The starting design is a 93-residue minibinder with a short strand and four helices. Its target is a bacterial hexapeptide repeat-containing transferase, possibly just one domain of it. Every structure and binding outcome here is computed, not measured.

Target sequence: MFFKIFWILRGIIYRPFFGKFKLPSYIGKPVFIGNFKRIFIGKRVRIFPGARIEVIGDNASITFEENISVGQNLHITSGANLIIGKNTTIAEGVMITDIDHDYKDINRHILEQKYILKETKIGENCFIGYGTVIQAGTILGRQCIVGANAVVRGHFPDYSVIVGIPARIIKRYDEESKIWRKTDKKGKFIDER

Starting binder: SLGGEPVIAEFTEEEAQDIIKMVEEAAEEDGSPEIDPLVDLMKEMLEASRKLDLVELVKLSQKVADALPDNKDVQDDVEDLKILLVKLAKYLQ

Backbone model:
């Protein structure tokens, strides 16, 4: 049984160590938090146990805006300025990063090669399904819905339903007709309504 | 928040009421009878944290552990909280 009361206490105690930790917010016991001062938590942010939250570098940041729910075992790592938009829900087992590893030098160990940073941003009111991987360079617009176990990279417009490996758009809200319509993998409508 | 009071001690009255509401909602969702005495202790811990009374916070944390002696998750959580309170005490020096 998870006793959220202890997670609330943890948040209160964590508050001076973070760059920002607005209340009411809570966090379950994390696996690891790196560079506390570069992590910014808005109000009503709820993070379940098992998170790994890491900021690499003095000028990088991770920002959870407001009213965000995060399921168990989040893995989020940033070397740039990674933003999770307000009202977003992240299911269990999601990984999010703005870091790639360079691999092109065949004469050097992979871990000795440079990081490649590509902006990653999650828009407002998104739903990120269980087990999804949000790769470096992913921009999700407002109210994107990402299916479970997707592997996501690239830019997705507002109101996109996104699934698969590699992830692609299968549906978008058409503001003109005011209905959700099927699309091709680039998000272009393919039905008559 | 800088200049006069430590950051952790700056609860507005509105923030304090929001936290109390969150604690009460969490207890209601849990429904376990063992949670009811923890709600009162949690409110005492909130008051102690507003005063930066770290000694009282340690004492109250131990009361939580004593109230649930057979709950390993609670025992582990309380030990972790005590470690975090030591870190906070060093930070405030």
């Amino acid at each position: 049984m998870f006793f959220k009361i202890f997670w609330i206490l943890r948040g209160i105690i964590y508050r001076p160590f973070f760059g920002k930790f607005k209340l009411p917010s809570y966090i379950g016991k994390p696996v690891f938090i790196g560079n506390f001062k570069r992590i910014f938590i808005g109000k009503r942010v709820r993070i379940f146990p098992g998170a790994r939250i890491e900021v690499i570098g003095d000028n990088a940041s991770i920002t959870f805006e407001e009213n965000i729910s995060v399921g168990q075992n989040l893995h989020i790592t940033s070397g740039a300025n990674l933003i999770i938009g307000k009202n977003t829900t992240i299911a269990e087992g999601v990984m999010i990063t703005d870091i790639d590893h360079d691999y092109k030098d065949i004469n050097r160990h992979i871990l000795e090669q440079k990081y490649i940073l590509k902006e990653t941003k999650i828009g407002e009111n998104c739903f990120i399904g269980y087990g999804t991987v949000i790769q470096a360079g992913t921009i999700l617009g407002r109210q994107c819905i990402v299916g479970a176990n997707a592997v996501v990279r690239g830019h997705f417009p507002d109101y996109s339903v996104i699934v698969g490996i590699p992830a692609r758009i299968i549906k978008r809200y058409d503001e003109e007709s005011k209905i959700w319509r099927k699309t091709d993998k680039k998000g272009k409508f393919i039905d008559e309504r | 928040s800088l200049g006069g009071e430590p950051v952790i001690a700056e609860f507005t009255e509105e923030e304090a009421q929001d936290i109390i509401k969150m604690v009460e909602e969490a207890a209601e969702e849990d429904g376990s009878p063992e949670i009811d005495p923890l709600v009162d202790l949690m409110k005492e811990m909130l008051e102690a944290s507003r005063k930066l009374d770290l000694v009282e916070l340690v004492k109250l944390s131990q009361k939580v552990a004593d109230a649930l002696p057979d709950n390993k998750d609670v025992q582990d959580d309380v030990e972790d909280l005590k470690i975090l309170l030591v870190k906070l005490a060093k930070y405030l020096q």

The binder sits around the target's hydrophobic N-terminal helix. Binder M42, M45, V64, V78 and L81 cover a surface that includes target I5, F6, L9 and I13, while binder F11, I19 and M22 reach the loop carrying target L23, P24 and Y26. Binder E15, E29, D77 and D80 form salt bridges with target R15, K4, R10 and K29, respectively.

## Mutant 1: I8V, I35M

Once I8V and I35M are made, the binder is predicted to grip the target about as tightly as the starting design does. On the strand, the shorter V8 keeps target P16 but gives up I12 and I13. In helix 2, M35 reaches target F2 and I5, where I35 had no stable contact. Loss and gain may cancel, and the starting design remains the running best.

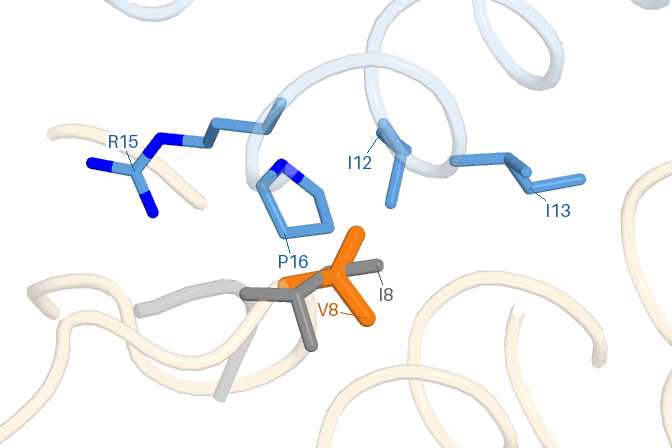
I8V beside target I12, I13, R15 and P16, with the old side chain gray, the new one orange and target residues blue. These views use one predicted model apiece and draw its polar contacts as dashes; the text follows the consensus of the predictions, so the two can differ.

## Mutant 2: I19V

For predicted binding, I19V is beneficial. This helix 1 residue keeps target L23 and trades target I12 for P24. Binder F11 also picks up target R15, and binder L81 picks up target R10. The smaller side chain may let the helix settle differently against the loop. I19V is carried forward.

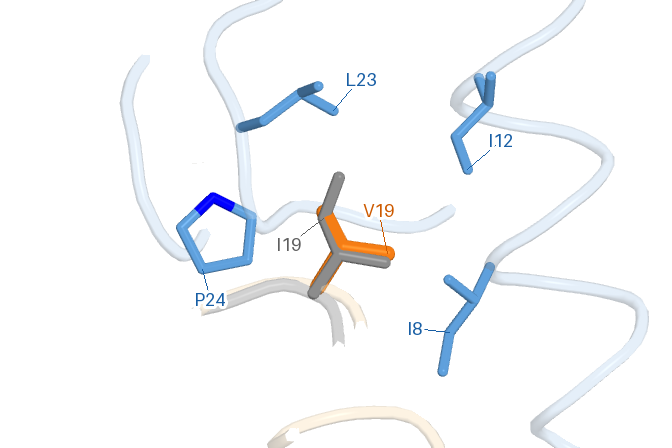
I19V with target I8, I12, L23 and P24.

## Mutant 3: E10D, V19L

The pair E10D and V19L is evaluated for its effect on binding, and the computed call is strongly favorable. L19 spans target I12, L23 and P24, linking helix and loop, while D10 on the strand only grazes target R15, as E10 did. Binder M22 adds target S25 and R46, though binder E15 loses its salt bridge to target R15. Wider hydrophobic coverage could help, but this mutant cannot separate the swaps. Both enter the running best.

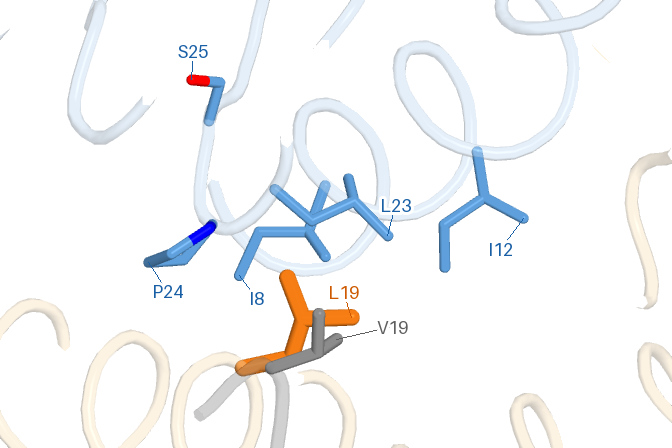
V19L with target I8, I12, L23, P24 and S25.

## Mutant 4: L68F, L84I

With L68F plus L84I, predicted target binding is sharply diminished. Loop residue 68, previously without a lasting contact, now meets target F3 and F6. In helix 4, I84 keeps target Y14 but leaves R10 for I13 and F17. Binder M22 loses target S25 and R46. The new hydrophobic contacts may come at the expense of fit elsewhere. Neither swap is kept.

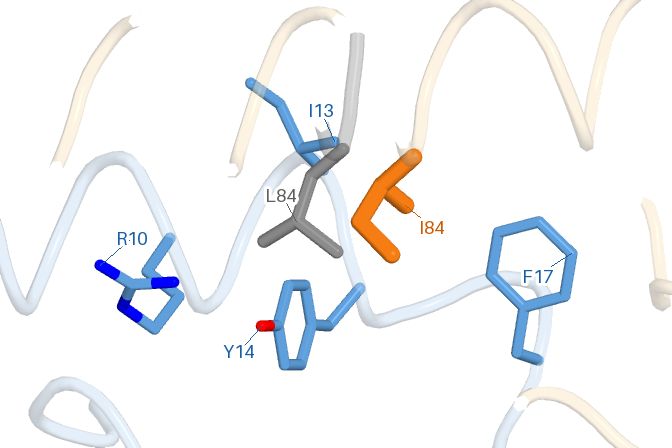
L84I with target R10, I13, Y14 and F17.

## Mutant 5: P6N, V78W

According to the prediction, P6N and V78W make the binder much worse at holding the target. Loop residue N6 loses proline's faint touch on target P16. In helix 4, W78 rests against target F6 as valine did, adding bulk without a new partner. Salt bridges from binder E25 and D30 to target R44 and K4 disappear. Crowding by tryptophan or a looser loop could be responsible, and both swaps are dropped.

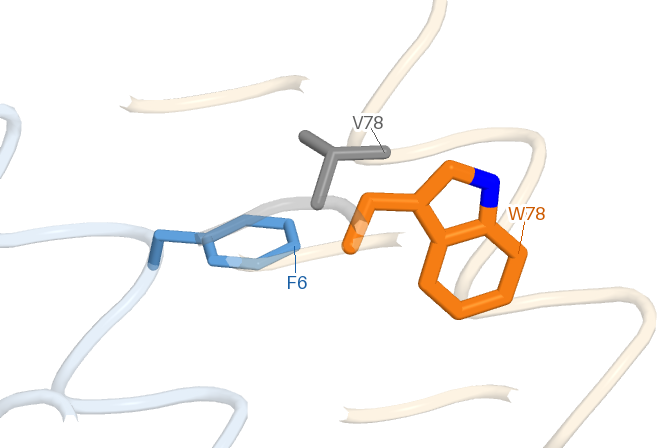
V78W with target F6.

## Mutant 6: V7I, D80T

With V7I and D80T, the modelled complex seems more loosely bound. Loop residue 7 goes from brushing target R15 to lying against P16. In helix 4, T80 loses aspartate's salt bridge to target R10 and its contact with K29. The whole binder also shifts, so the cost is hard to assign to either swap. The running best is unchanged.

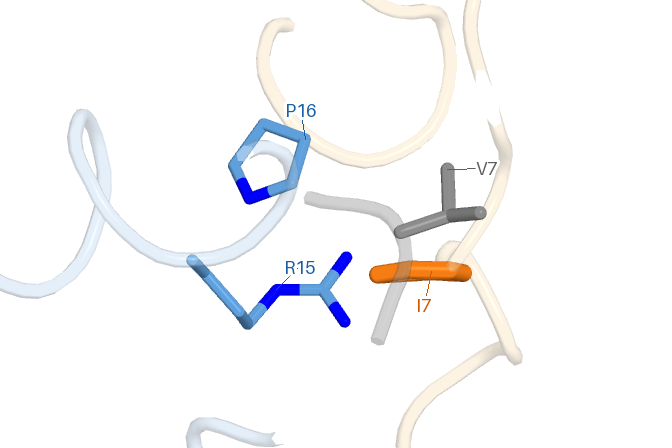
V7I with target R15 and P16, the old binder laid onto the new pose.

## Mutant 7: I8Y, L38Y

Once I8Y and L38Y are made, the binder is expected to grip the target far more loosely than the running best does. Y8 meets the same target I12 and I13 as isoleucine. In helix 2, Y38 loses leucine's marginal contact with target I5, and binder D30 loses its salt bridge to target K4. The large rings may fit poorly, though the contacts hardly explain so large a drop. Neither is kept.

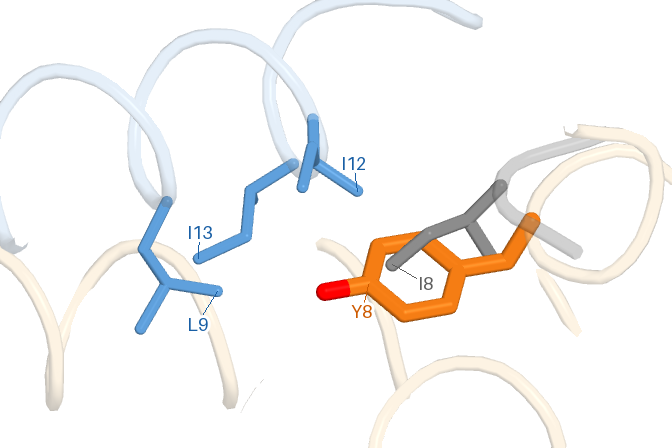
I8Y with target L9, I12 and I13.

## Mutant 8: L19V, M45G

For modelled binding, L19V with M45G is beneficial. V19 keeps target L23 and P24 but releases I12, and G45 in helix 2 gives up methionine's contacts with target I5, F6 and L9. Meanwhile binder F11 takes up target I12, and binder E14 and E15 gain salt bridges to target K43 and R15. Removing bulk may let the surrounding interface seat better. Both swaps are carried forward.

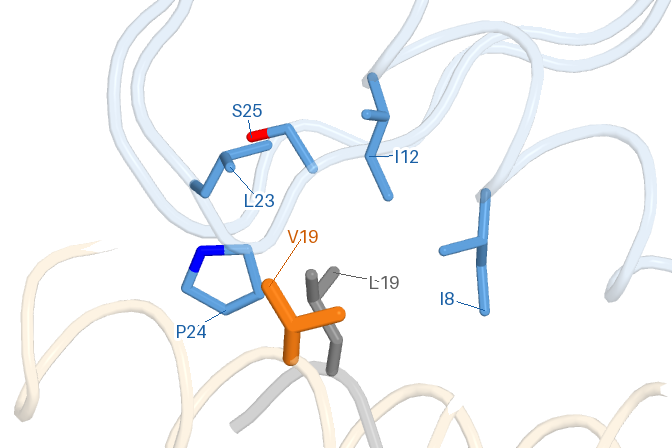
L19V with target I8, I12, L23, P24 and S25.

## Mutant 9: L88V

L88V is evaluated for its effect on binding, and the computed call is neutral. In helix 4, valine reaches the same target I13, P16 and F17 as leucine, which suggests that this hydrophobic patch accepts either size. The running best keeps L88.

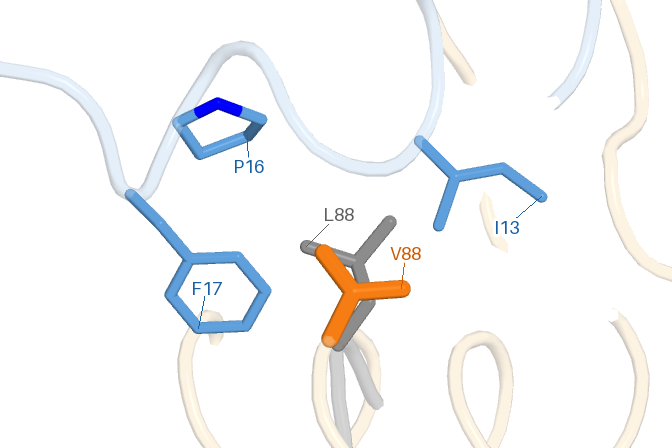
L88V with target I13, P16 and F17.

## Mutant 10: V23I, L57A

With V23I plus L57A, predicted target binding is preserved. The larger I23 in helix 1 still lies against target I5 and I8, and the smaller A57 in helix 3 still meets target L9. Both stay nonpolar and keep their partners, which may explain the tolerance. Neither is carried forward.

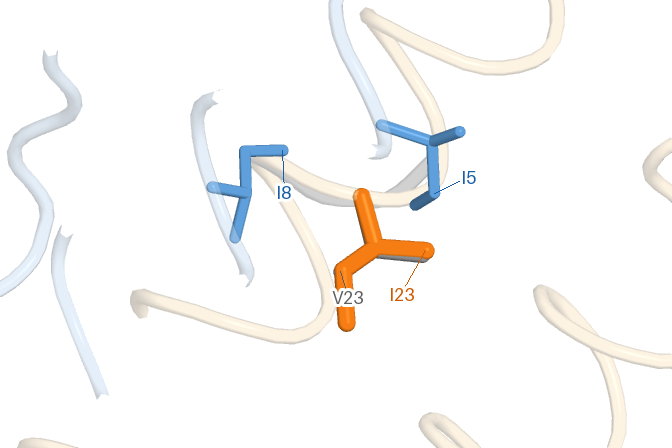
V23I with target I5 and I8.

## Mutant 11: I35E

According to the prediction, I35E makes the binder no better or worse at holding the target. In the running best, I35 touches target F3 and I5. Glutamate, a poor match for those nonpolar side chains, makes no persistent contact. Binder V64 picks up target F3 and may compensate. I35 stays.

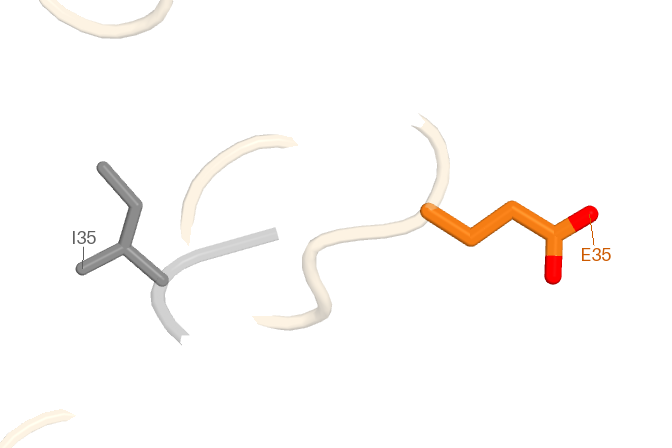
I35E, with the old binder laid onto the new pose and no target residue close enough to draw.

## Mutant 12: V19L

With V19L, the modelled complex seems just as tightly bound. Leucine meets target L23 and P24 as valine does, this time without reaching I12. This design differs from mutant 3 only by M45G, so the tie points to glycine as the likely source of mutant 8's gain. It also cautions against crediting leucine alone in mutant 3. V19 stays.

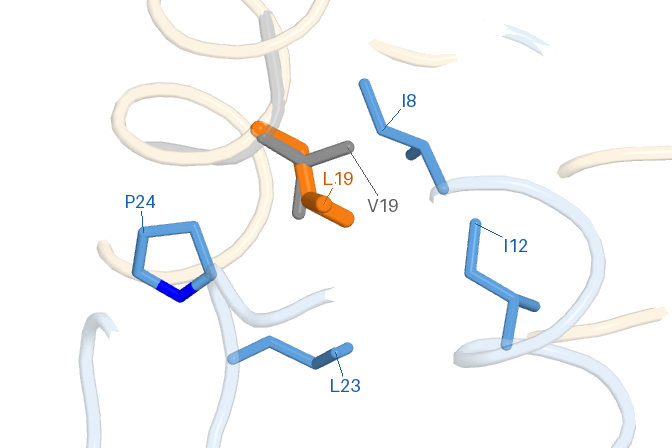
V19L with target I8, I12, L23 and P24.

## Mutant 13: A9R

Once A9R is made, the binder is predicted to grip about as tightly as the running best does. Alanine on the strand only skims target I12, and arginine skims I12 and P16 without forming a salt bridge to the target. The side chain appears peripheral, and the swap is not kept.

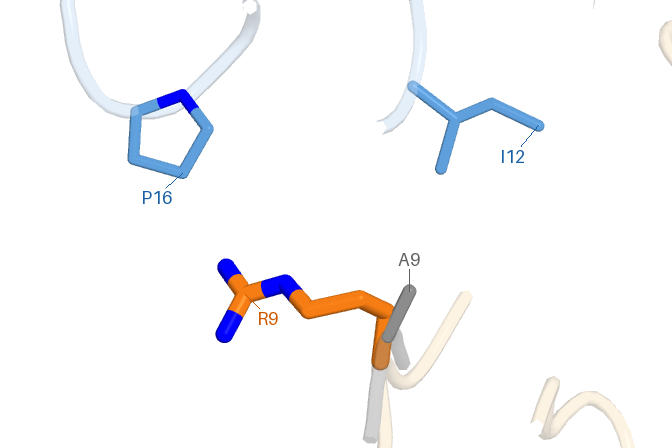
A9R with target I12 and P16.

## Mutant 14: S61D

For predicted binding, S61D is very harmful. Serine in helix 3 sits against target F6, whereas aspartate loses that contact and the binder shifts. Binder E14 and E15 lose their salt bridges to target K43 and R15, although E15 finds target K22. A charge beside the aromatic ring is probably costly to bury. S61 stays.

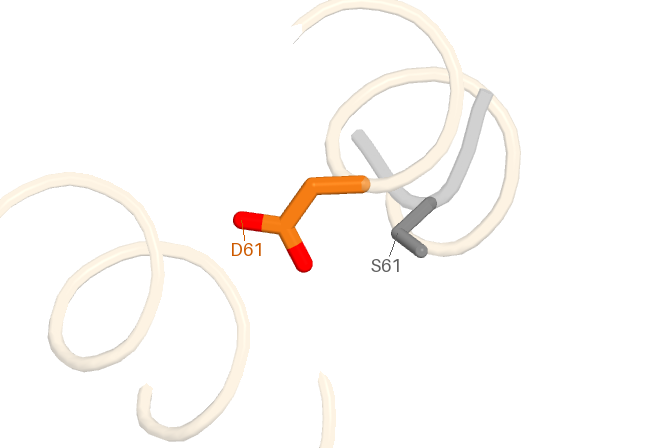
S61D, with the old binder laid onto the new pose and no target residue near enough to show.

## Mutant 15: D80T

D80T is evaluated alone, and the computed call is neutral. Threonine replaces the salt bridge to target R10 with a hydrogen bond and stays against target K29. The charge appears dispensable here, so mutant 6's loss may reflect V7I, the combination or the earlier background. The running best keeps D80.

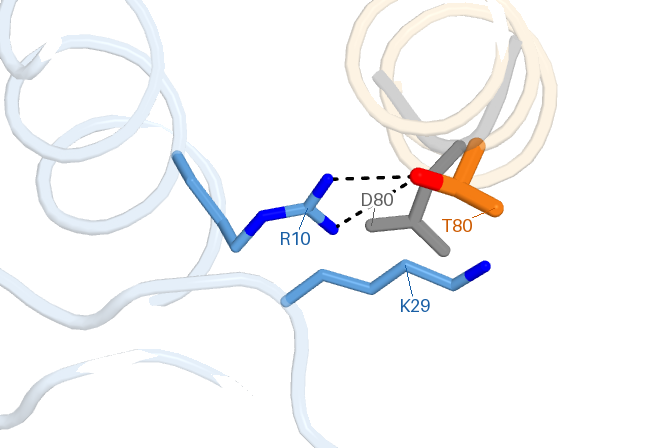
D80T with target R10 and K29.

## The resulting design

The overall best is mutant 8, which carries E10D, I19V and M45G. It is predicted to bind far better than the starting design, and its interface is modelled with confidence.

Final binder: SLGGEPVIADFTEEEAQDVIKMVEEAAEEDGSPEIDPLVDLMKEGLEASRKLDLVELVKLSQKVADALPDNKDVQDDVEDLKILLVKLAKYLQ

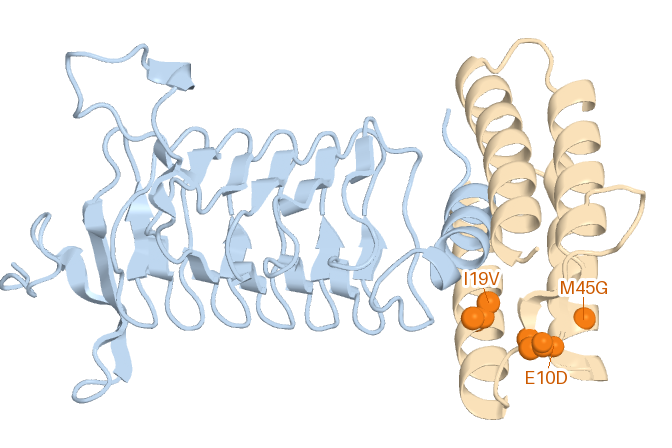
The final complex, with the target pale blue, the binder pale orange and the side chains that differ from the start as orange spheres.

The predictions favor a largely nonpolar cradle for the target's N-terminal helix. Binder V23, L38 and M42 cover target I5, and binder S61, V64, V74, V78 and L81 surround target F6. Binder L84, L88 and Y91 follow the helix to target F17, while binder F11, V19 and M22 hold the loop around target L23 and P24. Acidic binder residues E14, E15, E29 and D77 pair with target K43, R15, K4 and R10. Many of these roles rest on modelled contacts alone.

On the binder, the favored side chains are valine or leucine at 19, glycine over methionine at 45, and a small uncharged residue at 61. Position 88 accepts leucine or valine, and in the final background position 80 accepts aspartate or threonine. D10 accompanies a large gain but is never tested alone.

The clearest thing to avoid is a negative charge at binder position 61, beside target F6. Added aromatic bulk also looks risky: every mutant placing it at binder positions 8, 38, 68 or 78 is predicted to bind far worse, although those swaps come in pairs and none can be blamed individually.